Sequence variants of a minibinder against Pep a2

Pep a2 is a protein from Streptomyces, and the sequence used here may represent a single domain of it. The site is built mostly from beta strands and their adjoining loops, and it offers a mixture of aromatic side chains, charged groups and exposed backbone.

Target sequence: MKTAAPCTYHLDVDVSPERAGQVRRILAAHLRHWGLETLVEPVGEGAELLLNAIDRHAVDKRAAIEMWWNGHHLITAVAEHDPDLRPDQDLRACLTRLAATSDGWGCCATAGGAKVIWFSRRARTGRHAVLIPVRPVPGLRTSLDLPRATPA

Starting 68-residue minibinder: GRIRITIKEFKRLIKEAGLKVVRSSKNTSDDYILIFSVLIDKNGREYRLFEELPKDAKEDDIIDVDIF

Folding the sequences together gives this model.
């Protein structure tokens, strides 16, 4: 069995109709790089669907898109940062469409109360878990972050 | 890195690392369960956990775990 590390990708975006198309193209490029050409259309469609829903319904249009590939599943997660965004008929229709084209999906709140909607495409079955830290808020590295040299 | 451990051992590793599940989202198909969870550690750092398990998974079953 190959022991190579899984592939991951993270993108922050301020959603607009133009940016949803740009995001779709960026994700396609990464999926092709990972050798996942057959997933380009369904993943791109799912991501664009969710981003367009954020554009239509959220006041805070910031979103985060995460993808990770572990050789068995590709997981795509879209986090939105509008705490007032609520499901409505339009969002439920989008999720129904997403469910029809994915091997699994769901949603939950983040620790800060934002919503993450995730969907999966399975290439191989198995018993798997992936634990990934959420990318921290950008911060400055300081000299205190450097390891102290130990005298010989 | 990637490790192979039992489901019971993985649950213990999560607990011993101080990771708490604050939200979960489950999707069930004909033969397996997909679980997407949001976890925090004792410092408030957030993690994602994705699991694929057969519906009849037992605590002694082996799972492949990728930890970043």
């Amino acid at each position: 069995m190959k022991t190579a590390a899984p592939c991951t990708y993270h993108l922050d975006v301020d959603v607009s109709p133009e940016r949803a198309g740009q995001v779709r193209r960026i994700l396609a490029a990464h999926l092709r790089h990972w050798g996942l050409e057959t997933l380009v259309e369904p993943v791109g469609e799912g991501a664009e669907l969710l981003l367009n829903a954020i554009d239509r319904h959220a006041v805070d249009k910031r979103a985060a898109i995460e993808m990770w590939w572990n050789g068995h599943h590709l997981i795509t997660a879209v986090a939105e940062h509008d705490p007032d965004l609520r499901p409505d008929q339009d969002l439920r229709a989008c999720l129904t469409r997403l469910a029809a084209t994915s091997d699994g999906w769901g949603c939950c709140a983040t620790a800060g109360g934002a919503k993450v909607i995730w969907f999966s495409r399975r290439a191989r079955t198995g018993r798997h878990a992936v634990l990934i830290p959420v990318r921290p808020v950008p911060g400055l590295r300081t000299s205190l972050d450097l390891p102290r040299a130990t005298p010989a | 890195g990637r490790i192979r451990i039992t489901i019971k051992e993985f649950k213990r590793l999560i607990k011993e690392a101080g990771l708490k599940v604050v939200r979960s989202s489950k999707n069930t198909s004909d033969d397996y369960i997909l679980i997407f969870s949001v976890l925090i550690d004792k410092n408030g750092r957030e993690y994602r956990l994705f699991e694929e398990l057969p519906k009849d998974a037992k605590e002694d079953d082996i799972i492949d775990v990728d930890i970043f």

All structures and binding outcomes here are computed predictions, not measurements. Each variant is made from, and compared with, the parent sequence, meaning the best binder up to that point.

Let's talk about Tyr32Asn. It leaves predicted binding about the same. Tyrosine, on the binder's third strand, lies against target Arg122 and hydrogen bonds to it, whereas asparagine only grazes target Thr125. Neighbors may compensate: binder Ser29 gains hydrogen bonds to target Asp103 and Arg122, and binder Asp30 forms a salt bridge with that arginine. The parent sequence keeps Tyr32.

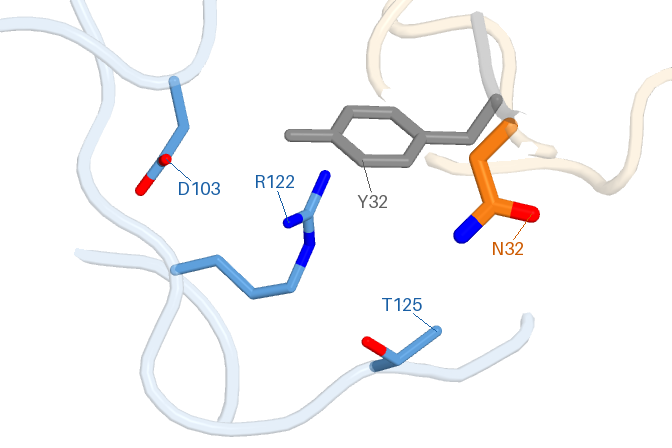
Tyr32Asn, with the old side chain in gray, the new one in orange, and target Asp103, Arg122 and Thr125 in blue. Here and below, any dashes link polar atoms that lie close in one sampled model; the discussion ignores those that don't recur across predictions.

The Arg23Asp variant is predicted to bind much more strongly. Both residues reach from the second strand to target Cys108 and Ala109, but aspartate adds a hydrogen bond to the backbone of that alanine. A short polar side chain seems to suit this exposed backbone better than a long, positive one. Asp23 joins the parent sequence.

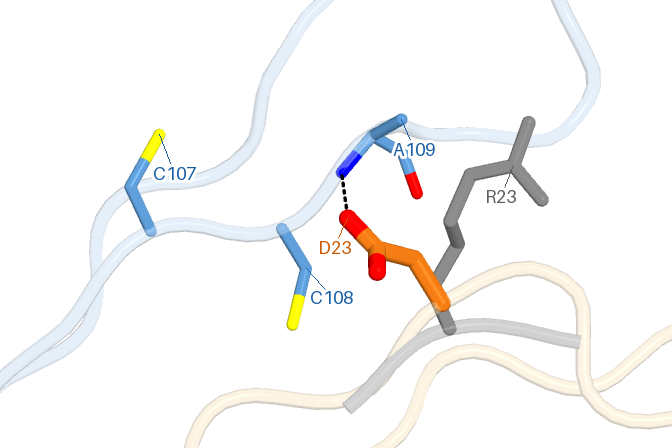
Arg23Asp beside target Cys107, Cys108 and Ala109.

Against the target, Phe36Met makes for a worse predicted binder. The third-strand phenylalanine sits among target Trp68, Ile75, Ala77, Cys108, Val116 and Trp118. Methionine retains the tryptophans and cysteine but loses the rest, suggesting that a flexible chain fills this hydrophobic patch less fully than a broad ring. The binder keeps Phe36.

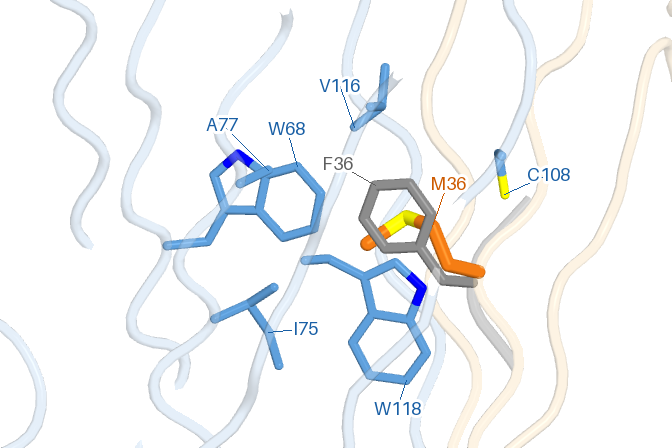
Phe36Met among target Trp68, Ile75, Ala77, Cys108, Val116 and Trp118.

The computed binding outcome for Asp23Met, compared with the parent sequence, is a large loss. Methionine still touches target Cys108 but gives up both packing and hydrogen bonding with target Ala109. Arginine also lacked that hydrogen bond, which strengthens the case that it underlies aspartate's advantage. Aspartate stays.

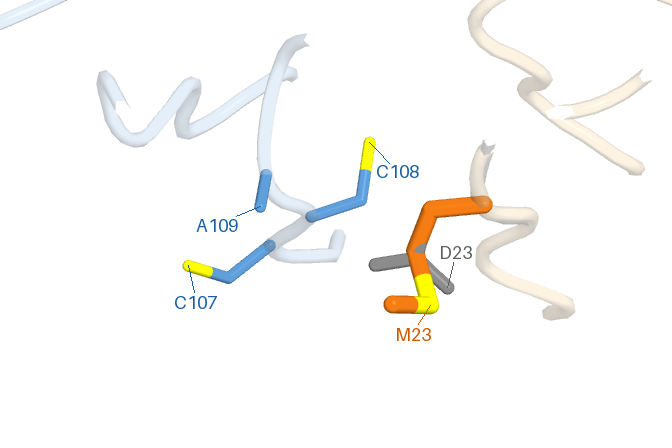
Asp23Met beside target Cys107, Cys108 and Ala109.

If the binder takes on Glu52Asp, its engagement with the target is expected to be preserved. On the fourth strand, the shorter acid keeps the hydrogen bond to target His73 and the backbone pairing with target His128. It exchanges contacts with target Thr125 and Gly126 for a salt bridge to target Arg122, apparently an even trade. The mutation is not adopted.

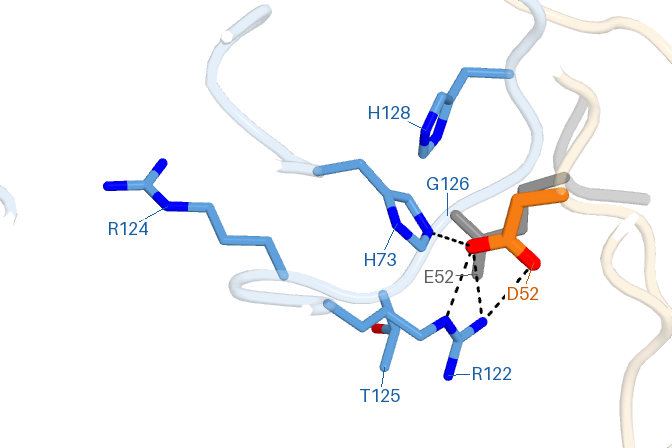
Glu52Asp with target His73, Arg122, Thr125, Gly126 and His128.

Provided Val38Asn/Phe68Leu is present, the binder's hold is predicted to tighten. On the third strand, asparagine keeps valine's contact with target Cys108 and adds hydrogen bonds to the target backbone at Cys108 and Ala109. At the binder's C-terminus, leucine loses target Thr8 and Val130 but maintains contact with target Pro6, Leu131 and Ile132. The new hydrogen bonds are a plausible explanation, although neither mutation is tested alone. Both enter the parent sequence.

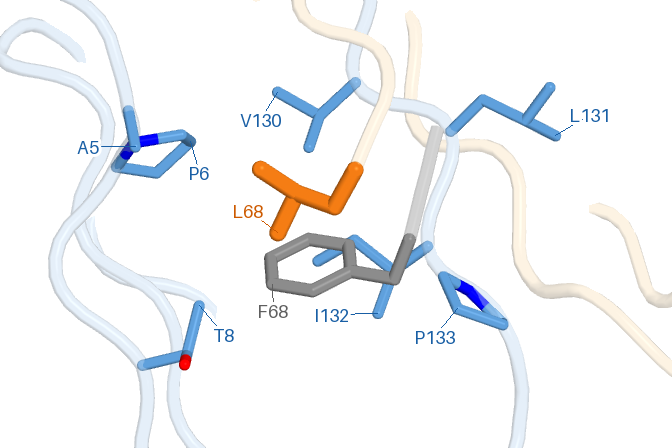
Phe68Leu with target Pro6, Thr8, Val130, Leu131 and Ile132.

Let's talk about Phe36Gln/Arg45Lys. It badly hurts predicted binding, and the binder can no longer be placed reliably on the target. In the parent sequence, Phe36 fills the hydrophobic patch, while Arg45, on the fourth strand, has no lasting target contact. A polar amide would probably suit that patch poorly, but this pair alone cannot assign the blame. Neither mutation is kept.

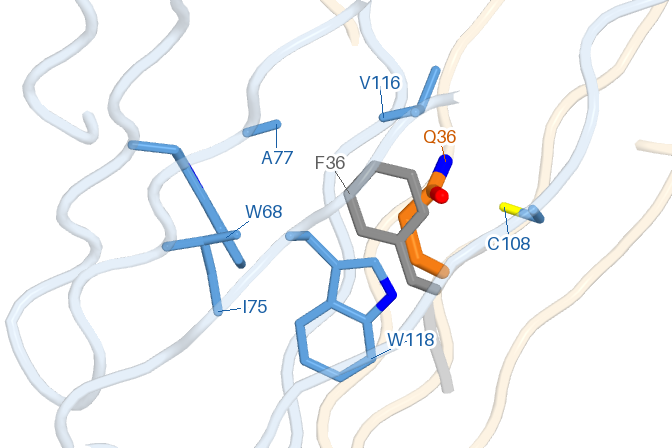
Phe36Gln with target Trp68, Ile75, Val116 and Trp118.

The Asn27Leu variant is expected to bind far less strongly. Asparagine, on the second strand, rests against target Gly104 and Trp118 and hydrogen bonds to the backbone of target Trp105. Leucine's side chain cannot make such a bond, which may explain the loss, though the variant has no dependable bound structure to inspect. Asparagine remains.

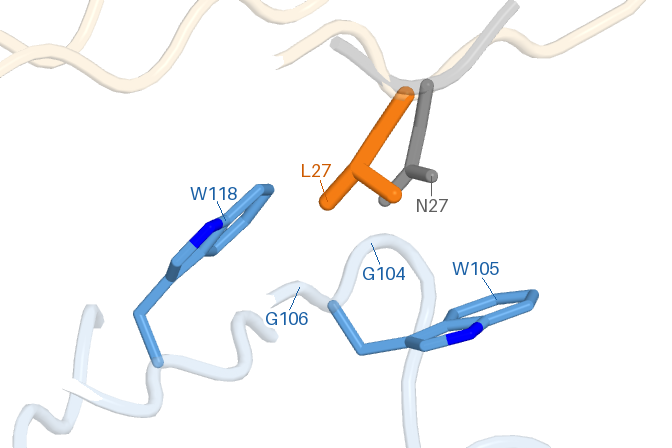
Asn27Leu laid onto the parent's pose, near target Gly104, Trp105 and Trp118.

Against the target, Asn27Leu/Glu46Trp makes for a much worse predicted binder. In the parent sequence, fourth-strand Glu46 touches target Val134 and pairs with its backbone. The variant's placement is too uncertain to show what tryptophan does, and since Asn27Leu is already very damaging alone, we learn little about Glu46Trp. Both are dropped.

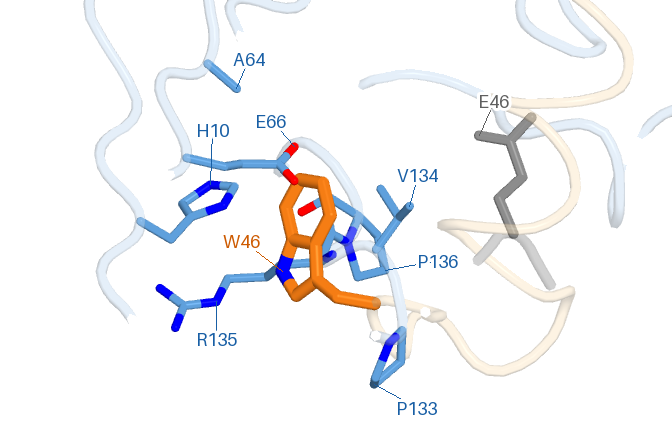
Glu46Trp laid onto the parent's pose, near target Pro133, Val134 and Arg135.

The modelled binding outcome for Arg45Lys, relative to the parent sequence, is a wash. Arginine has no consistent partner on the target, and lysine only brushes target Pro133. This points to Phe36Gln as the source of the damage in Phe36Gln/Arg45Lys. The parent sequence is unchanged.

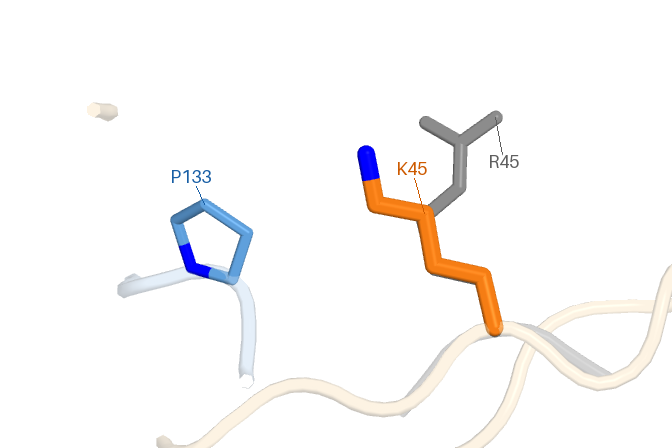
Arg45Lys near target Pro133.

If the binder takes on Glu52Ser/Leu68Phe, its predicted engagement is preserved. Serine keeps the backbone pairing with target His128 but loses the hydrogen bond to target His73 and the salt bridge to target Arg122. Meanwhile, phenylalanine regains target Thr8 and Val130, and binder Tyr32 picks up target Thr125 and Gly126. Gains may offset losses, but the mutations' effects cannot be separated. Neither is carried forward.

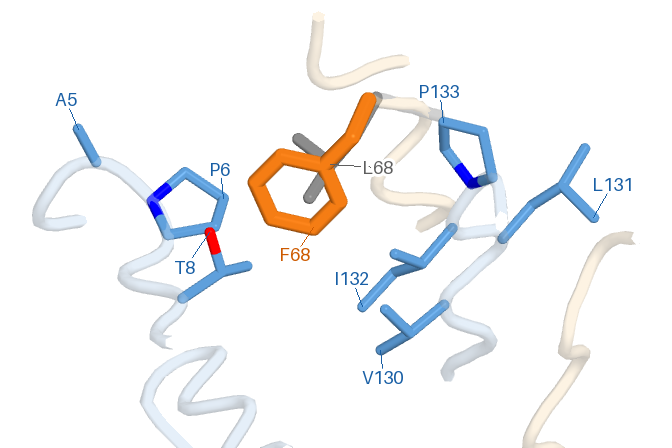
Leu68Phe with target Pro6, Thr8, Val130, Leu131 and Ile132.

With Glu51Asp present, the binder's grip is expected to hold. The fourth-strand glutamate leans on target Ala129, while aspartate only skims target His128 and Ala129. The charge is conserved, and the packing given up appears to matter little. The parent sequence retains Glu51.

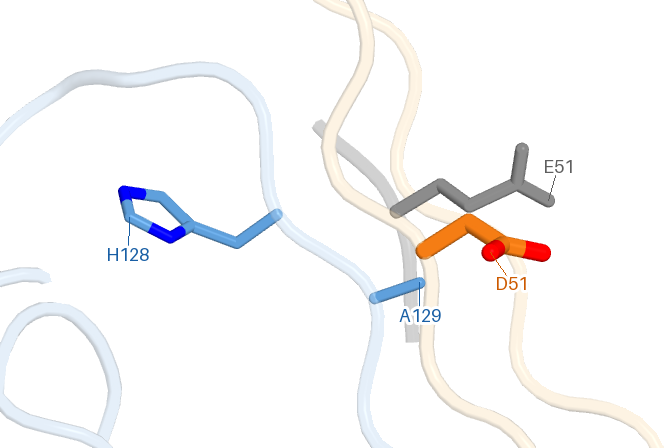
Glu51Asp beside target His128 and Ala129.

Let's talk about Asn38Phe. It hurts predicted binding. The ring spreads across target Cys108, Ala109, Thr110, Val116 and Val134, but asparagine's hydrogen bonds to the backbone disappear, and binder Phe36 loses touch with target Ala77 and Val116. Extra hydrophobic contact seems not to repay the lost bonds and the disturbed neighbor. The binder keeps Asn38.

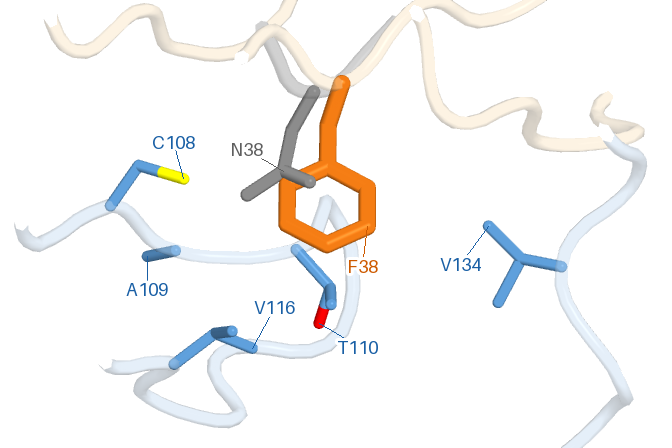
Asn38Phe among target Cys108, Ala109, Thr110, Val116 and Val134.

The Asn38Arg variant is predicted to bind much less strongly. No trustworthy bound arrangement emerges, so arginine's contacts are unknown. Asparagine fits closely against the target backbone at Cys108 and Ala109, where a long, charged side chain is probably harder to accommodate than even phenylalanine. Asparagine again stays.

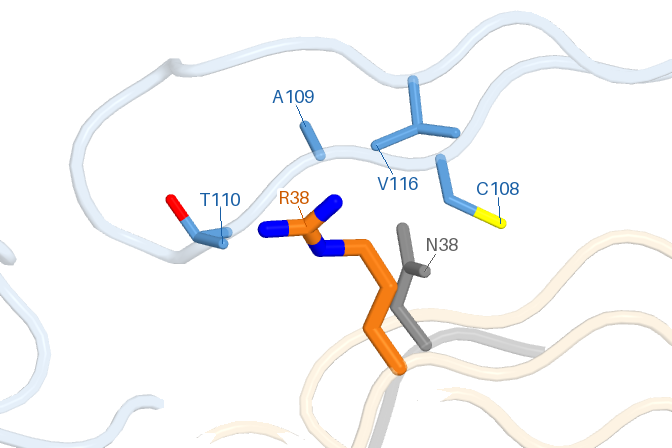
Asn38Arg with target Cys108, Ala109, Thr110 and Val116.

Against the target, Ser29Lys makes for a better predicted binder. In the loop between the second and third strands, serine has no persistent target contact. Lysine hydrogen bonds to the backbone of target Asp103, plausibly helped by its longer reach and by carrying a positive charge near an acidic residue. Lys29 joins the parent sequence.

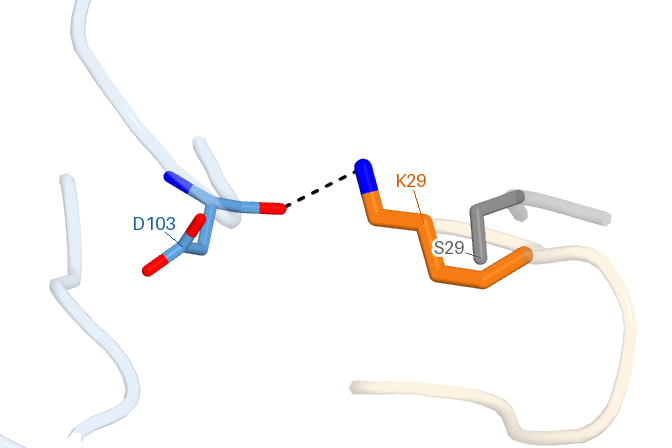
Ser29Lys near target Asp103.

The computed binding outcome for Ser25Asp/Phe50Gly, set against the parent sequence, is a large loss. Binder Ser25, on the second strand, hydrogen bonds to target Trp118, and binder Phe50, on the fourth, covers target His73, Ile75, Trp118 and Ser120. The variant cannot be positioned with any certainty. Adding charge beside the tryptophan, removing the ring, or both could be responsible. Neither mutation is kept.

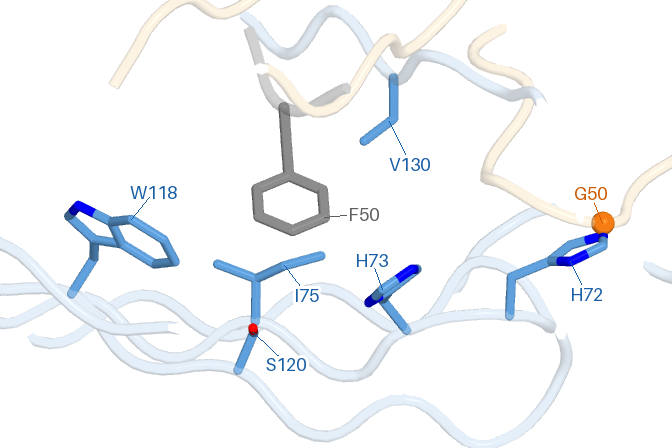
Phe50Gly laid onto the parent's pose, with target His73, Ile75, Trp118 and Ser120.

If the binder takes on Leu13Lys, its modelled engagement stays about the same. This position lies on the binder's helix, and neither side chain makes sustained contact with the target, which probably explains why the added charge is tolerated. Leucine is retained.

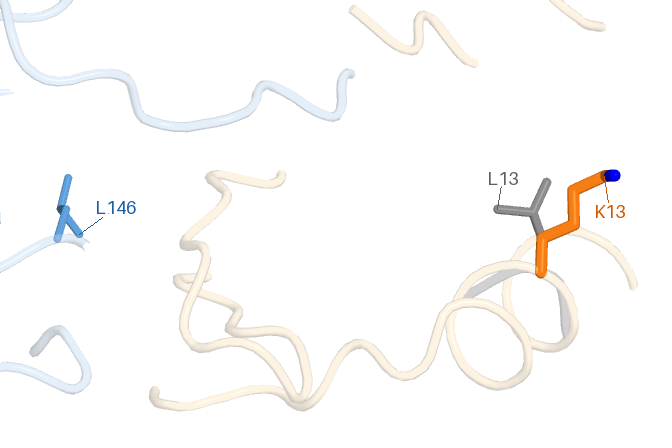
Leu13Lys with target Leu146.

Provided Glu52Thr is present, the binder's hold is predicted to loosen sharply. Threonine still pairs with the backbone of target His128 and touches target His73, but loses the hydrogen bonds to target His73 and Gly126 and the salt bridge to target Arg122. Those losses may be only part of the story, since serine was tolerated alongside Leu68Phe in an earlier parent sequence. Threonine's branched shape could add a cost of its own. Glutamate stays.

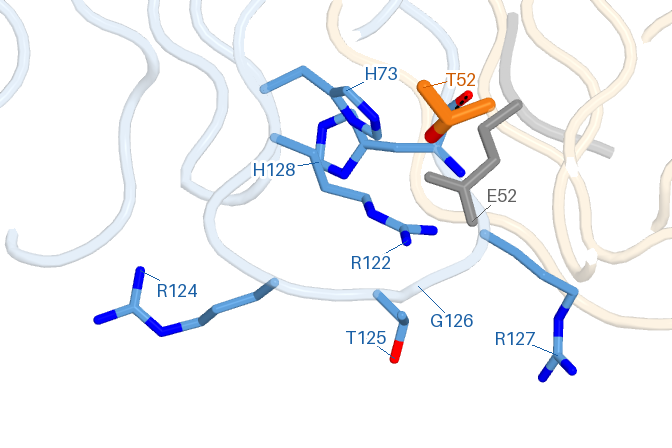
Glu52Thr with target His73, Arg122, Gly126 and His128.

Let's talk about Glu52Gln. It hurts predicted binding, though less than threonine does. Glutamine has nearly the shape of glutamate and preserves the hydrogen bonds to target His73, Gly126 and His128, but it cannot form the salt bridge to target Arg122. Together with the tolerance for aspartate, this suggests that negative charge helps here, even if the serine-containing variant manages without it. The binder keeps Glu52.

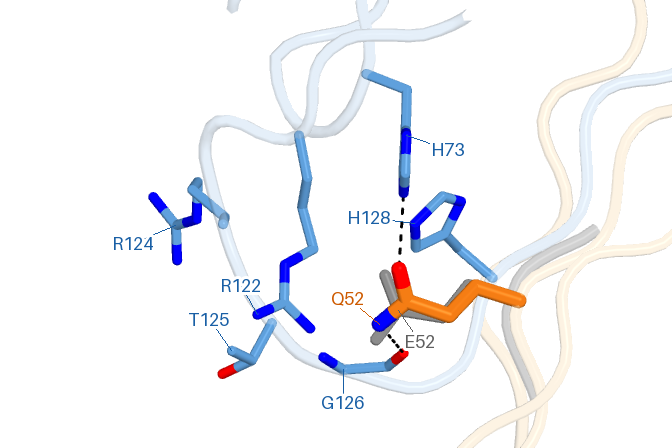
Glu52Gln with target His73, Arg122, Gly126 and His128.

The best design overall carries Arg23Asp/Ser29Lys/Val38Asn/Phe68Leu. It is predicted to bind far better than the starting sequence, and its interface is modelled with confidence.

Final sequence: GRIRITIKEFKRLIKEAGLKVVDSSKNTKDDYILIFSNLIDKNGREYRLFEELPKDAKEDDIIDVDIL

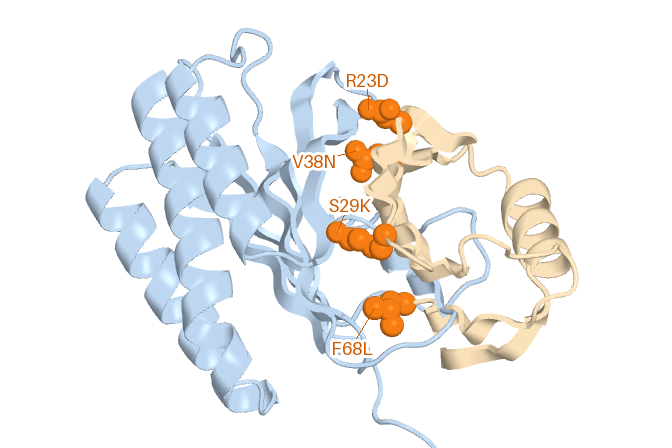
The whole final complex, with the target in pale blue, the binder in pale orange, and the side chains that differ from the start as orange spheres.

For Pep a2, the predictions favor a binder whose fourth and fifth strands pair with the target backbone from Arg127 to Val134, with aromatic rings covering the patch around target Trp118. Binder position 36 prefers phenylalanine to methionine and, apparently, to glutamine. Binder Phe50 looks important too, although it is changed only together with Ser25.

Around that core, the predictions favor polar residues that reach the target's exposed backbone: aspartate at binder position 23, asparagine at 27 and 38, and lysine at 29. An acid, either glutamate or aspartate, is the best-supported choice at 52. Binder positions 13, 32, 45 and 51 tolerate the substitutions tried, and the choice between leucine and phenylalanine at 68 remains unresolved. The changes to avoid are long side chains at 23, leucine at 27, bulky residues at 38, loss of the ring at 36, and threonine or glutamine at 52.